# Fitting an antibody to an acidic lipoyl-binding domain

How can an antibody grip a surface crowded with negative charge? This site, on a lipoyl-binding domain-containing protein from a Candidatus Acetothermia bacterium, mixes carboxylates with hydrophobic side chains and exposed strand backbone. Covering it displaces water, so buried polar groups need new partners.

Target sequence: MSEENDKYLHLPDLGEVDEVTIVEWLKGEGESFAVGDDLVEVETEKTTFIVDAPAAGRIERILRRAGEKACTGDRLAELTSQL

Starting antibody Fv: VH: EVQLQESGPSLVKPSQTLSLTCSVTGDSVTRLEVSWIRKFPGNKLEYMGYILVSGSIYYHPSLKSRISITRDTSKNQYYLQLNSVTTEDTATYYCASQRKAVWGAGTTVTVSS VL: DIVLTQSPATLSVTPGDSVSLSCRASQSVSIILHWYQQKSHESPRLLIKYATRSVSGIPSRFSGSGSGTDFTLSINSVETEDFGMYFCQQQKDVPLTFGGGTKLEIK

Predicted structure:
């Protein structure tokens, strides 16, 4: 059912935003997190937004690093789910 | 731990320029978004403007003609300049970072003859 | 400008009461709505971010709900240190705006 969401962190729909820039990862590769933990800060052309964890897990690999751009729905990181 | 602290005059005469400094410790100004916010008598809060990590700057439209926000990476400071002040600019002025959820202690500025 | 209307303007309660504070936006702010507390002679303190997300160091009696235009801050079992001003603030679009505040005071 949520296999894609269990495997990847996605940039959520921020409304009338085409593109963001990754500012900083607040969790690193190999780091565990609980549901709702802050994972990455992104910057729109107007403001900033923090993407939080949709479920407990661990960052397996960062796919979009600080300074890189992303669009709505893009995969930002690979995740390993908590059991 | 990130800390912000405002400094500047407590009294400014009408028509003068208000200049405030926000000093940052515990992180670099190149990694923080910083906002200038003021609280008027009567408990009204106003976002005056902010500078994003990218360096992009936003000013409130009502202040755009007389406000300037800058930063100095060598001094790790942000600055607010508000030209042509009136008594209606009397407020407590804060610098803040929303990402770090920190606010300075605030500095009260009175604009009076 | 996105106008945030907070109600009530003043809420008088006895410690131990549970309360709800309302913030209504003039247009959708999605979940990009934050709640602040400001006590006398203090700087604002972030209580809830992105409508519902908890903030480290904030007591669990504070919770947030809502999305779009209607938002609520709930305080379960108000404590004496909770009295003060409460503001909502939107970060969806410029200019960033605050609500007019709700004063929580002892009955």

All structures and outcomes here are computed predictions, not laboratory measurements. Numbering is sequential along each chain, rather than by an antibody scheme. Each step modifies, and is compared with, the best design so far.

## Step 1: heavy-chain R99->D

Problem: In CDR-H3, R99 forms salt bridges with target E24 and E41. What happens when its charge is reversed?

Solution: Predicted binding is greatly reduced, and no reliable pose emerges. Aspartate probably repels both glutamates.

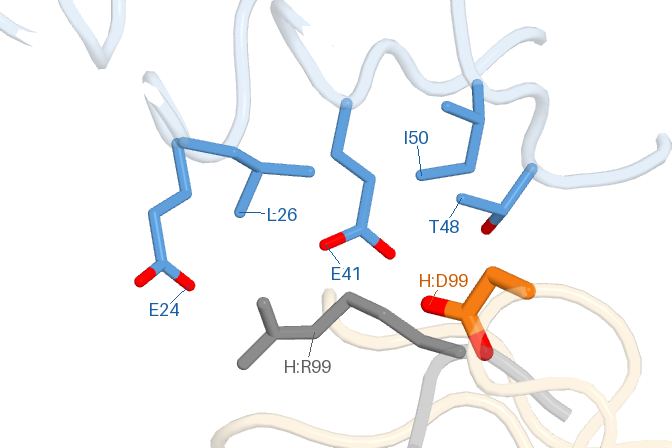
Heavy-chain R99->D near target E24 and E41, with the old side chain gray, the new one orange and target residues blue. Only one of the repeated predictions is pictured each time, with dashes for its possible hydrogen bonds; the text counts only contacts that most of the models share.

## Step 2: heavy-chain R31->N + light-chain R53->K

Problem: R31 in CDR-H1 pairs with target E24, while R53 in CDR-L2 pairs with target D52 and hydrogen-bonds to the I50 backbone. How do asparagine and lysine compare?

Solution: Predicted binding is essentially unchanged, and the starting design stays. N31 makes no steady contact, K53 keeps only the salt bridge, and light-chain Q91 gains a bond to the target T48 backbone. Neither arginine appears indispensable.

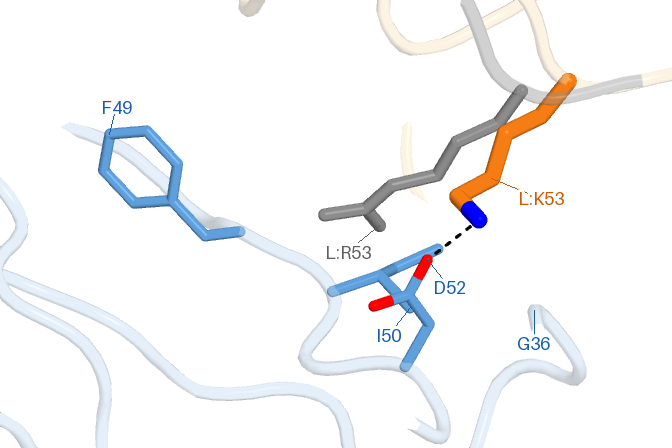
Light-chain R53->K near target I50 and D52.

## Step 3: light-chain Y50->W

Problem: Y50 in CDR-L2 rests against target F49 and I50 and hydrogen-bonds to the I50 backbone. What does a larger ring do?

Solution: The calculation strongly disfavors it and finds no convincing pose. Tryptophan lacks the hydroxyl and may be too bulky.

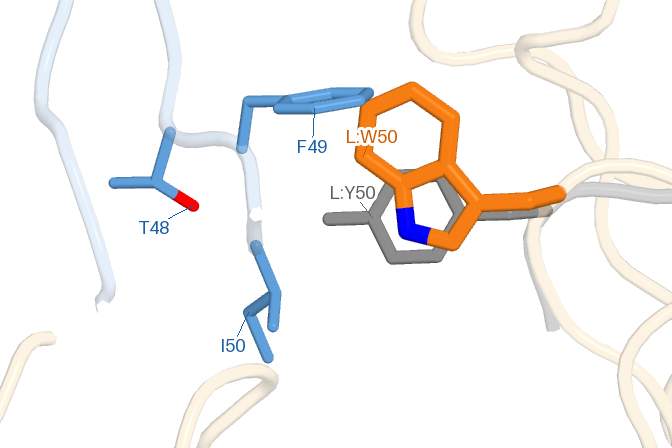
Light-chain Y50->W, overlaid on the earlier pose, near target F49 and I50.

## Step 4: heavy-chain R31->L

Problem: How does leucine fare where R31 pairs with target E24?

Solution: It is predicted to be very damaging, leaving the pose uncertain. Asparagine also gives up this bridge in step 2, so the cause may be a hydrophobic group in polar surroundings.

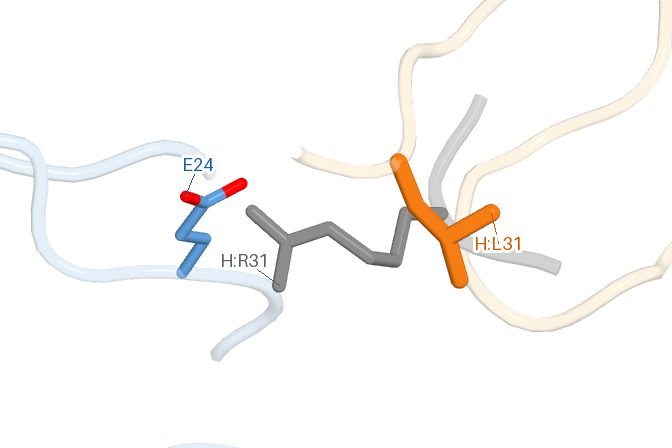
Heavy-chain R31->L near target E24.

## Step 5: light-chain Y50->M

Problem: Can flexible methionine take over tyrosine's contacts with target F49 and I50?

Solution: The variant underperforms badly in silico and cannot be placed reliably. The flat ring, its hydroxyl or both probably matter.

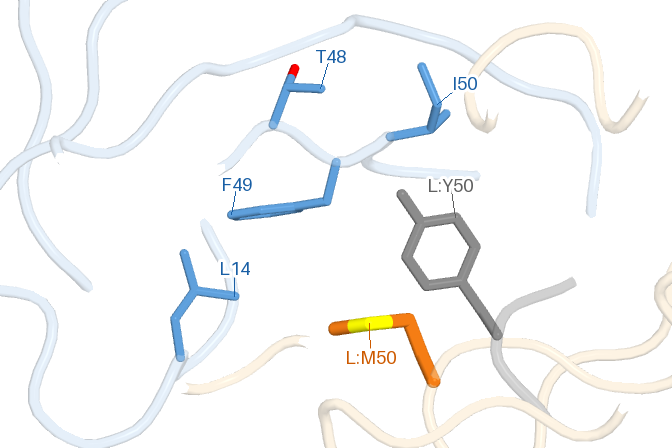
Light-chain Y50->M near target F49 and I50.

## Step 6: light-chain Y50->L + V94->W

Problem: Y50 meets target F49 and I50, and V94 in CDR-L3 touches target K46. What follows from shrinking one and enlarging the other?

Solution: A much weaker binder is expected, with no dependable pose. Losing tyrosine could be enough, but the two effects cannot be separated.

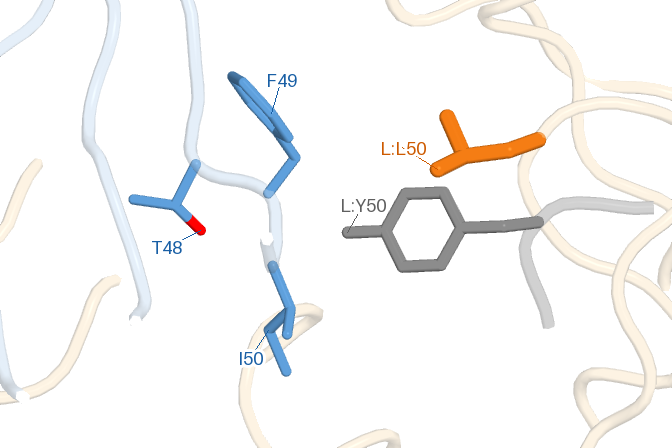
Light-chain Y50->L near target F49 and I50.

## Step 7: heavy-chain R99->I + light-chain K92->R

Problem: R99 bridges target E24 and E41, while K92 in CDR-L3 only grazes target L14 and E16. What does relocating the arginine do?

Solution: Predicted binding is reduced. I99 lies against target E41, T48 and I50, and R92 pairs with E16, but light-chain Y50 and R53 lose their bonds to the target I50 backbone. The gains apparently cannot replace these bonds and the R99 bridges.

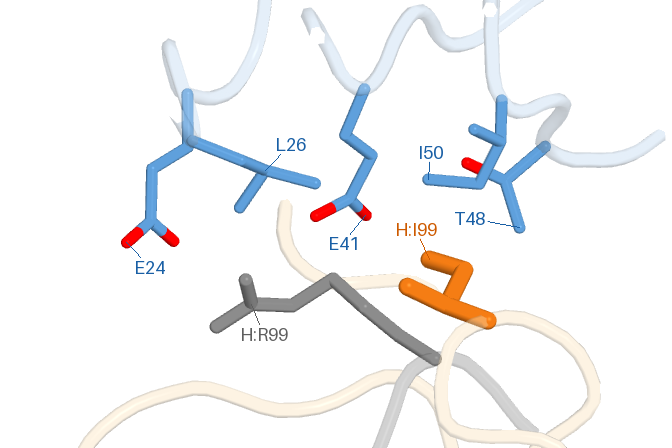
Heavy-chain R99->I near target E24, E41, T48 and I50.

## Step 8: heavy-chain R99->Y

Problem: Can tyrosine stand in for the arginine facing target E24 and E41?

Solution: It underperforms in silico. Y99 contacts target E41 and I50, and light-chain K92 gains a bridge to E16, but both original bridges disappear. All three replacements suggest that position 99 needs positive charge.

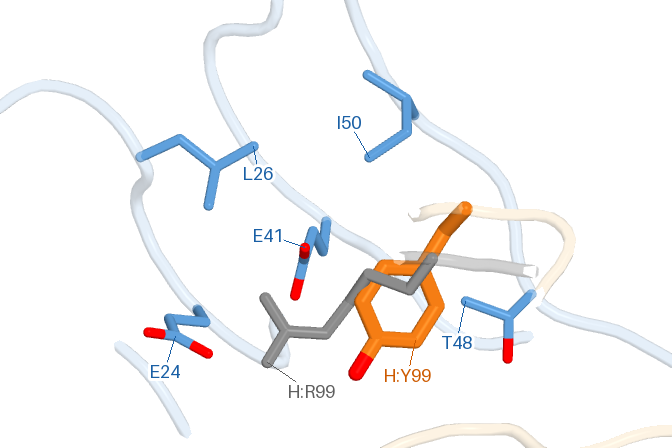
Heavy-chain R99->Y near target E24, E41 and I50.

## Step 9: heavy-chain V53->P

Problem: V53 in CDR-H2 touches target V23, and its backbone hydrogen-bonds to E43. How does proline, which has no backbone NH, fare?

Solution: Predicted binding is improved, and P53 is carried forward. It loses that bond but nestles against target V23 and T48, while light-chain Q91 shifts its bond to the T48 backbone. Added packing and a stiffer loop may outweigh the loss.

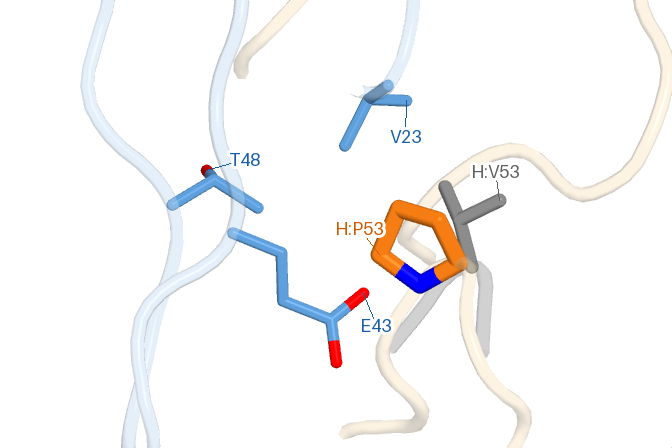
Heavy-chain V53->P near target V23, E43 and T48.

## Step 10: heavy-chain E33->Q + L52->I

Problem: E33 in CDR-H1 hardly reaches target T48, and L52 in CDR-H2 leans on target E43 and T47. What do a neutral amide and a shifted branch change?

Solution: The calculation favors the pair, and both are kept. Q33 packs against and hydrogen-bonds to target T47 and T48, including the T48 backbone, while I52 retains leucine's partners. Glutamine may help by donating hydrogen bonds and removing a negative charge, though this step cannot assign credit.

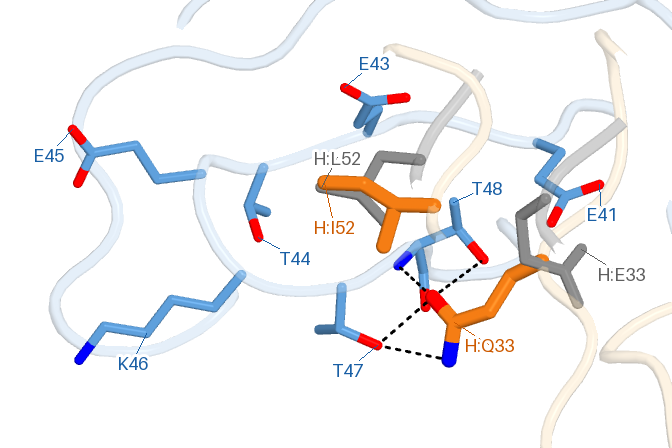
Heavy-chain E33->Q + L52->I near target E43, T47 and T48.

## Step 11: light-chain I32->G

Problem: I32 in CDR-L1 sits against target F49. What if its side chain is removed?

Solution: Predicted binding is sharply reduced. Glycine makes no lasting contact, and heavy-chain Y50 and I52 lose their packing against target T47. Isoleucine probably both covers F49 and helps seat the antibody.

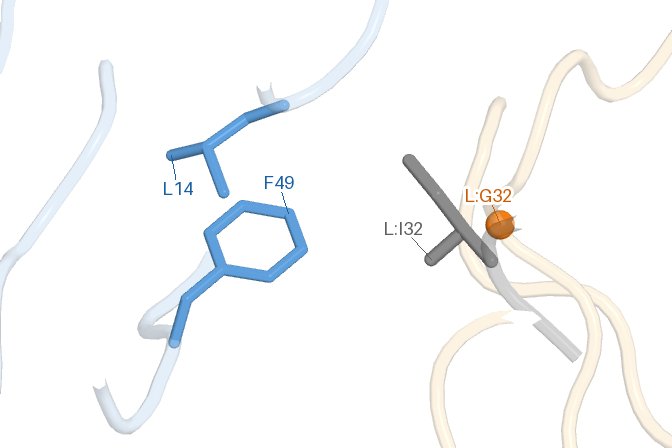
Light-chain I32->G near target L14 and F49.

## Step 12: heavy-chain I52->F + S54->G

Problem: I52 touches target E43 and T47, and nearby S54 hydrogen-bonds to E43 through both side chain and backbone. How does CDR-H2 respond to a ring and a glycine?

Solution: The pair is strongly disfavored by the calculation. F52 contacts target E43, K46 and T47, but G54 holds nothing steadily, and heavy-chain R31 loses its E24 bridge. Lost serine bonds, added bulk or both may be responsible.

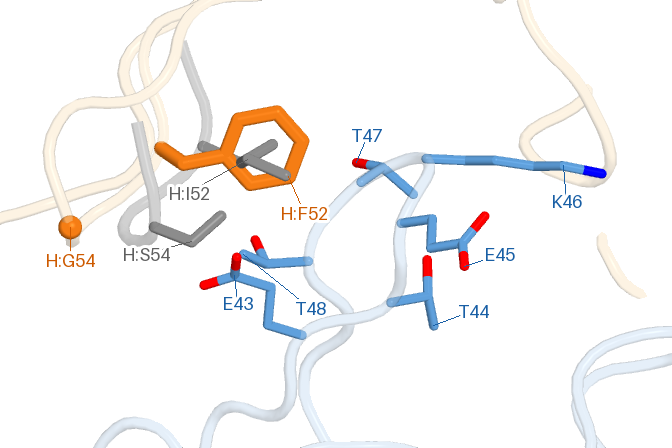
Heavy-chain I52->F + S54->G near target E43, K46 and T47.

## Step 13: heavy-chain Q33->E

Problem: Q33 hydrogen-bonds to target T47 and T48. What happens if glutamate returns while I52 stays?

Solution: The variant is expected to be a far weaker binder, and its pose is unresolved. This isolates the value of Q33 in the present design. Glutamate probably suffers because it cannot donate hydrogen bonds and brings negative charge to an acidic surface.

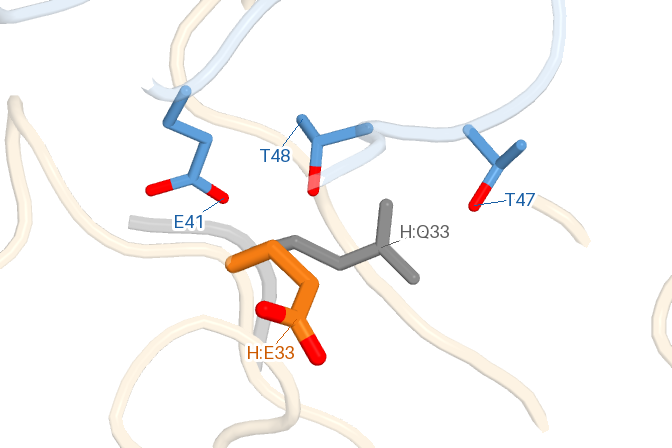
Heavy-chain Q33->E, overlaid on the earlier pose, near target E41, T47 and T48.

## Step 14: heavy-chain P53->Y

Problem: P53 now fits against target V23, E43 and T48. Does tyrosine suit this spot?

Solution: The mutation is predicted to be highly damaging, with no trustworthy pose. A site that accepts valine and proline may lack room for an aromatic ring.

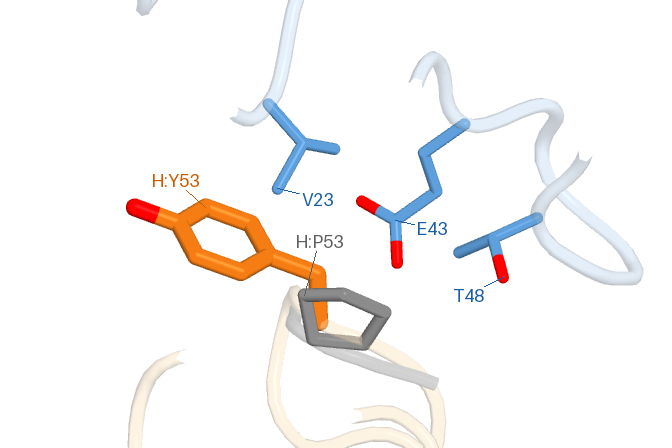
Heavy-chain P53->Y near target V23, E43 and T48.

## Step 15: heavy-chain I52->T

Problem: I52 rests on target E43 and T47. What does a smaller side chain with a hydroxyl offer?

Solution: It underperforms severely in silico. T52 gains a hydrogen bond to target E43 but loses T47, and heavy-chain P53 no longer touches E43. Nonpolar packing seems worth more here than the extra bond.

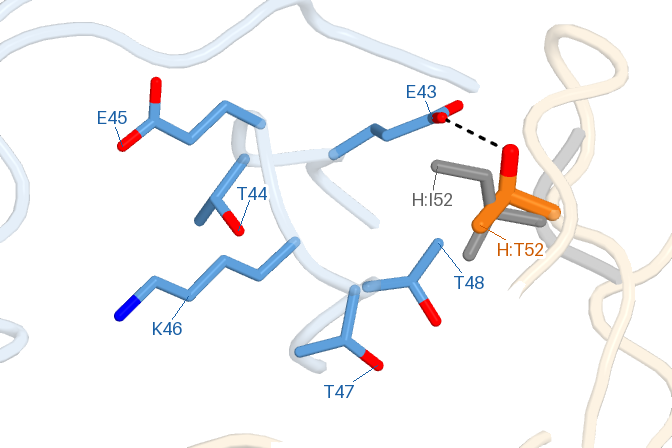
Heavy-chain I52->T near target E43 and T47.

## Step 16: heavy-chain P53->V + Y58->D

Problem: P53 contacts target V23, E43 and T48, while Y58 in CDR-H2 lies against target K46 and bonds to the E45 backbone. How do valine and aspartate compare?

Solution: Predicted binding is greatly reduced, without a reliable pose. Step 9 suggests that valine costs something, and aspartate may add repulsion from target E45, but their shares are unknown.

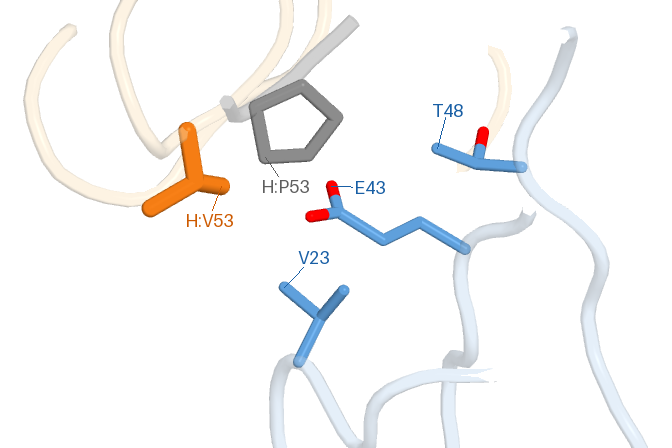
Heavy-chain P53->V near target V23, E43 and T48.

## What this target wants

The best design overall carries heavy-chain E33->Q + L52->I + V53->P. It is expected to be a much stronger binder than the start, though its modelled interface is only moderately confident.

Final sequence: VH: EVQLQESGPSLVKPSQTLSLTCSVTGDSVTRLQVSWIRKFPGNKLEYMGYIIPSGSIYYHPSLKSRISITRDTSKNQYYLQLNSVTTEDTATYYCASQRKAVWGAGTTVTVSS VL: DIVLTQSPATLSVTPGDSVSLSCRASQSVSIILHWYQQKSHESPRLLIKYATRSVSGIPSRFSGSGSGTDFTLSINSVETEDFGMYFCQQQKDVPLTFGGGTKLEIK

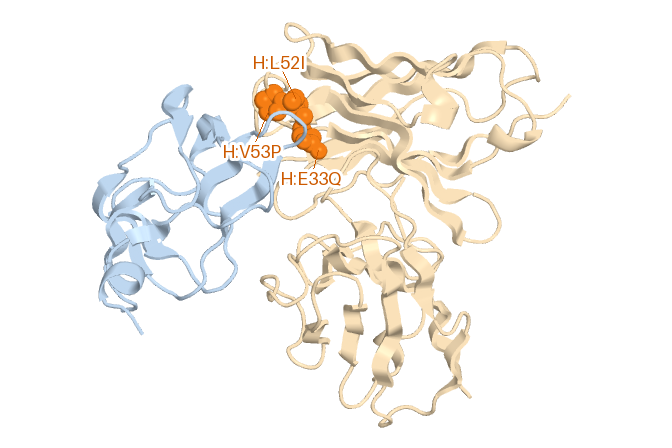
The whole final complex, with the target pale blue, the binder pale orange and side chains that differ from the start as orange spheres.

On the heavy chain, the predictions favor arginine at 99 facing target E24 and E41, and a neutral amide at 33 bonding to target T47 and T48. They favor a branched hydrophobic residue at 52 and compact proline at 53. S54 and Y58 appear worth keeping, although neither is changed alone.

On the light chain, they favor isoleucine at 32 and tyrosine at 50 against target F49, with the tyrosine also bonding to the I50 backbone. Either arginine or lysine at 53 appears to suit target D52.

The calculations argue against acidic residues at heavy-chain 33 and 99, leucine at heavy-chain 31, aromatic bulk at heavy-chain 53, and giving up nonpolar packing at heavy-chain 52 or light-chain 32.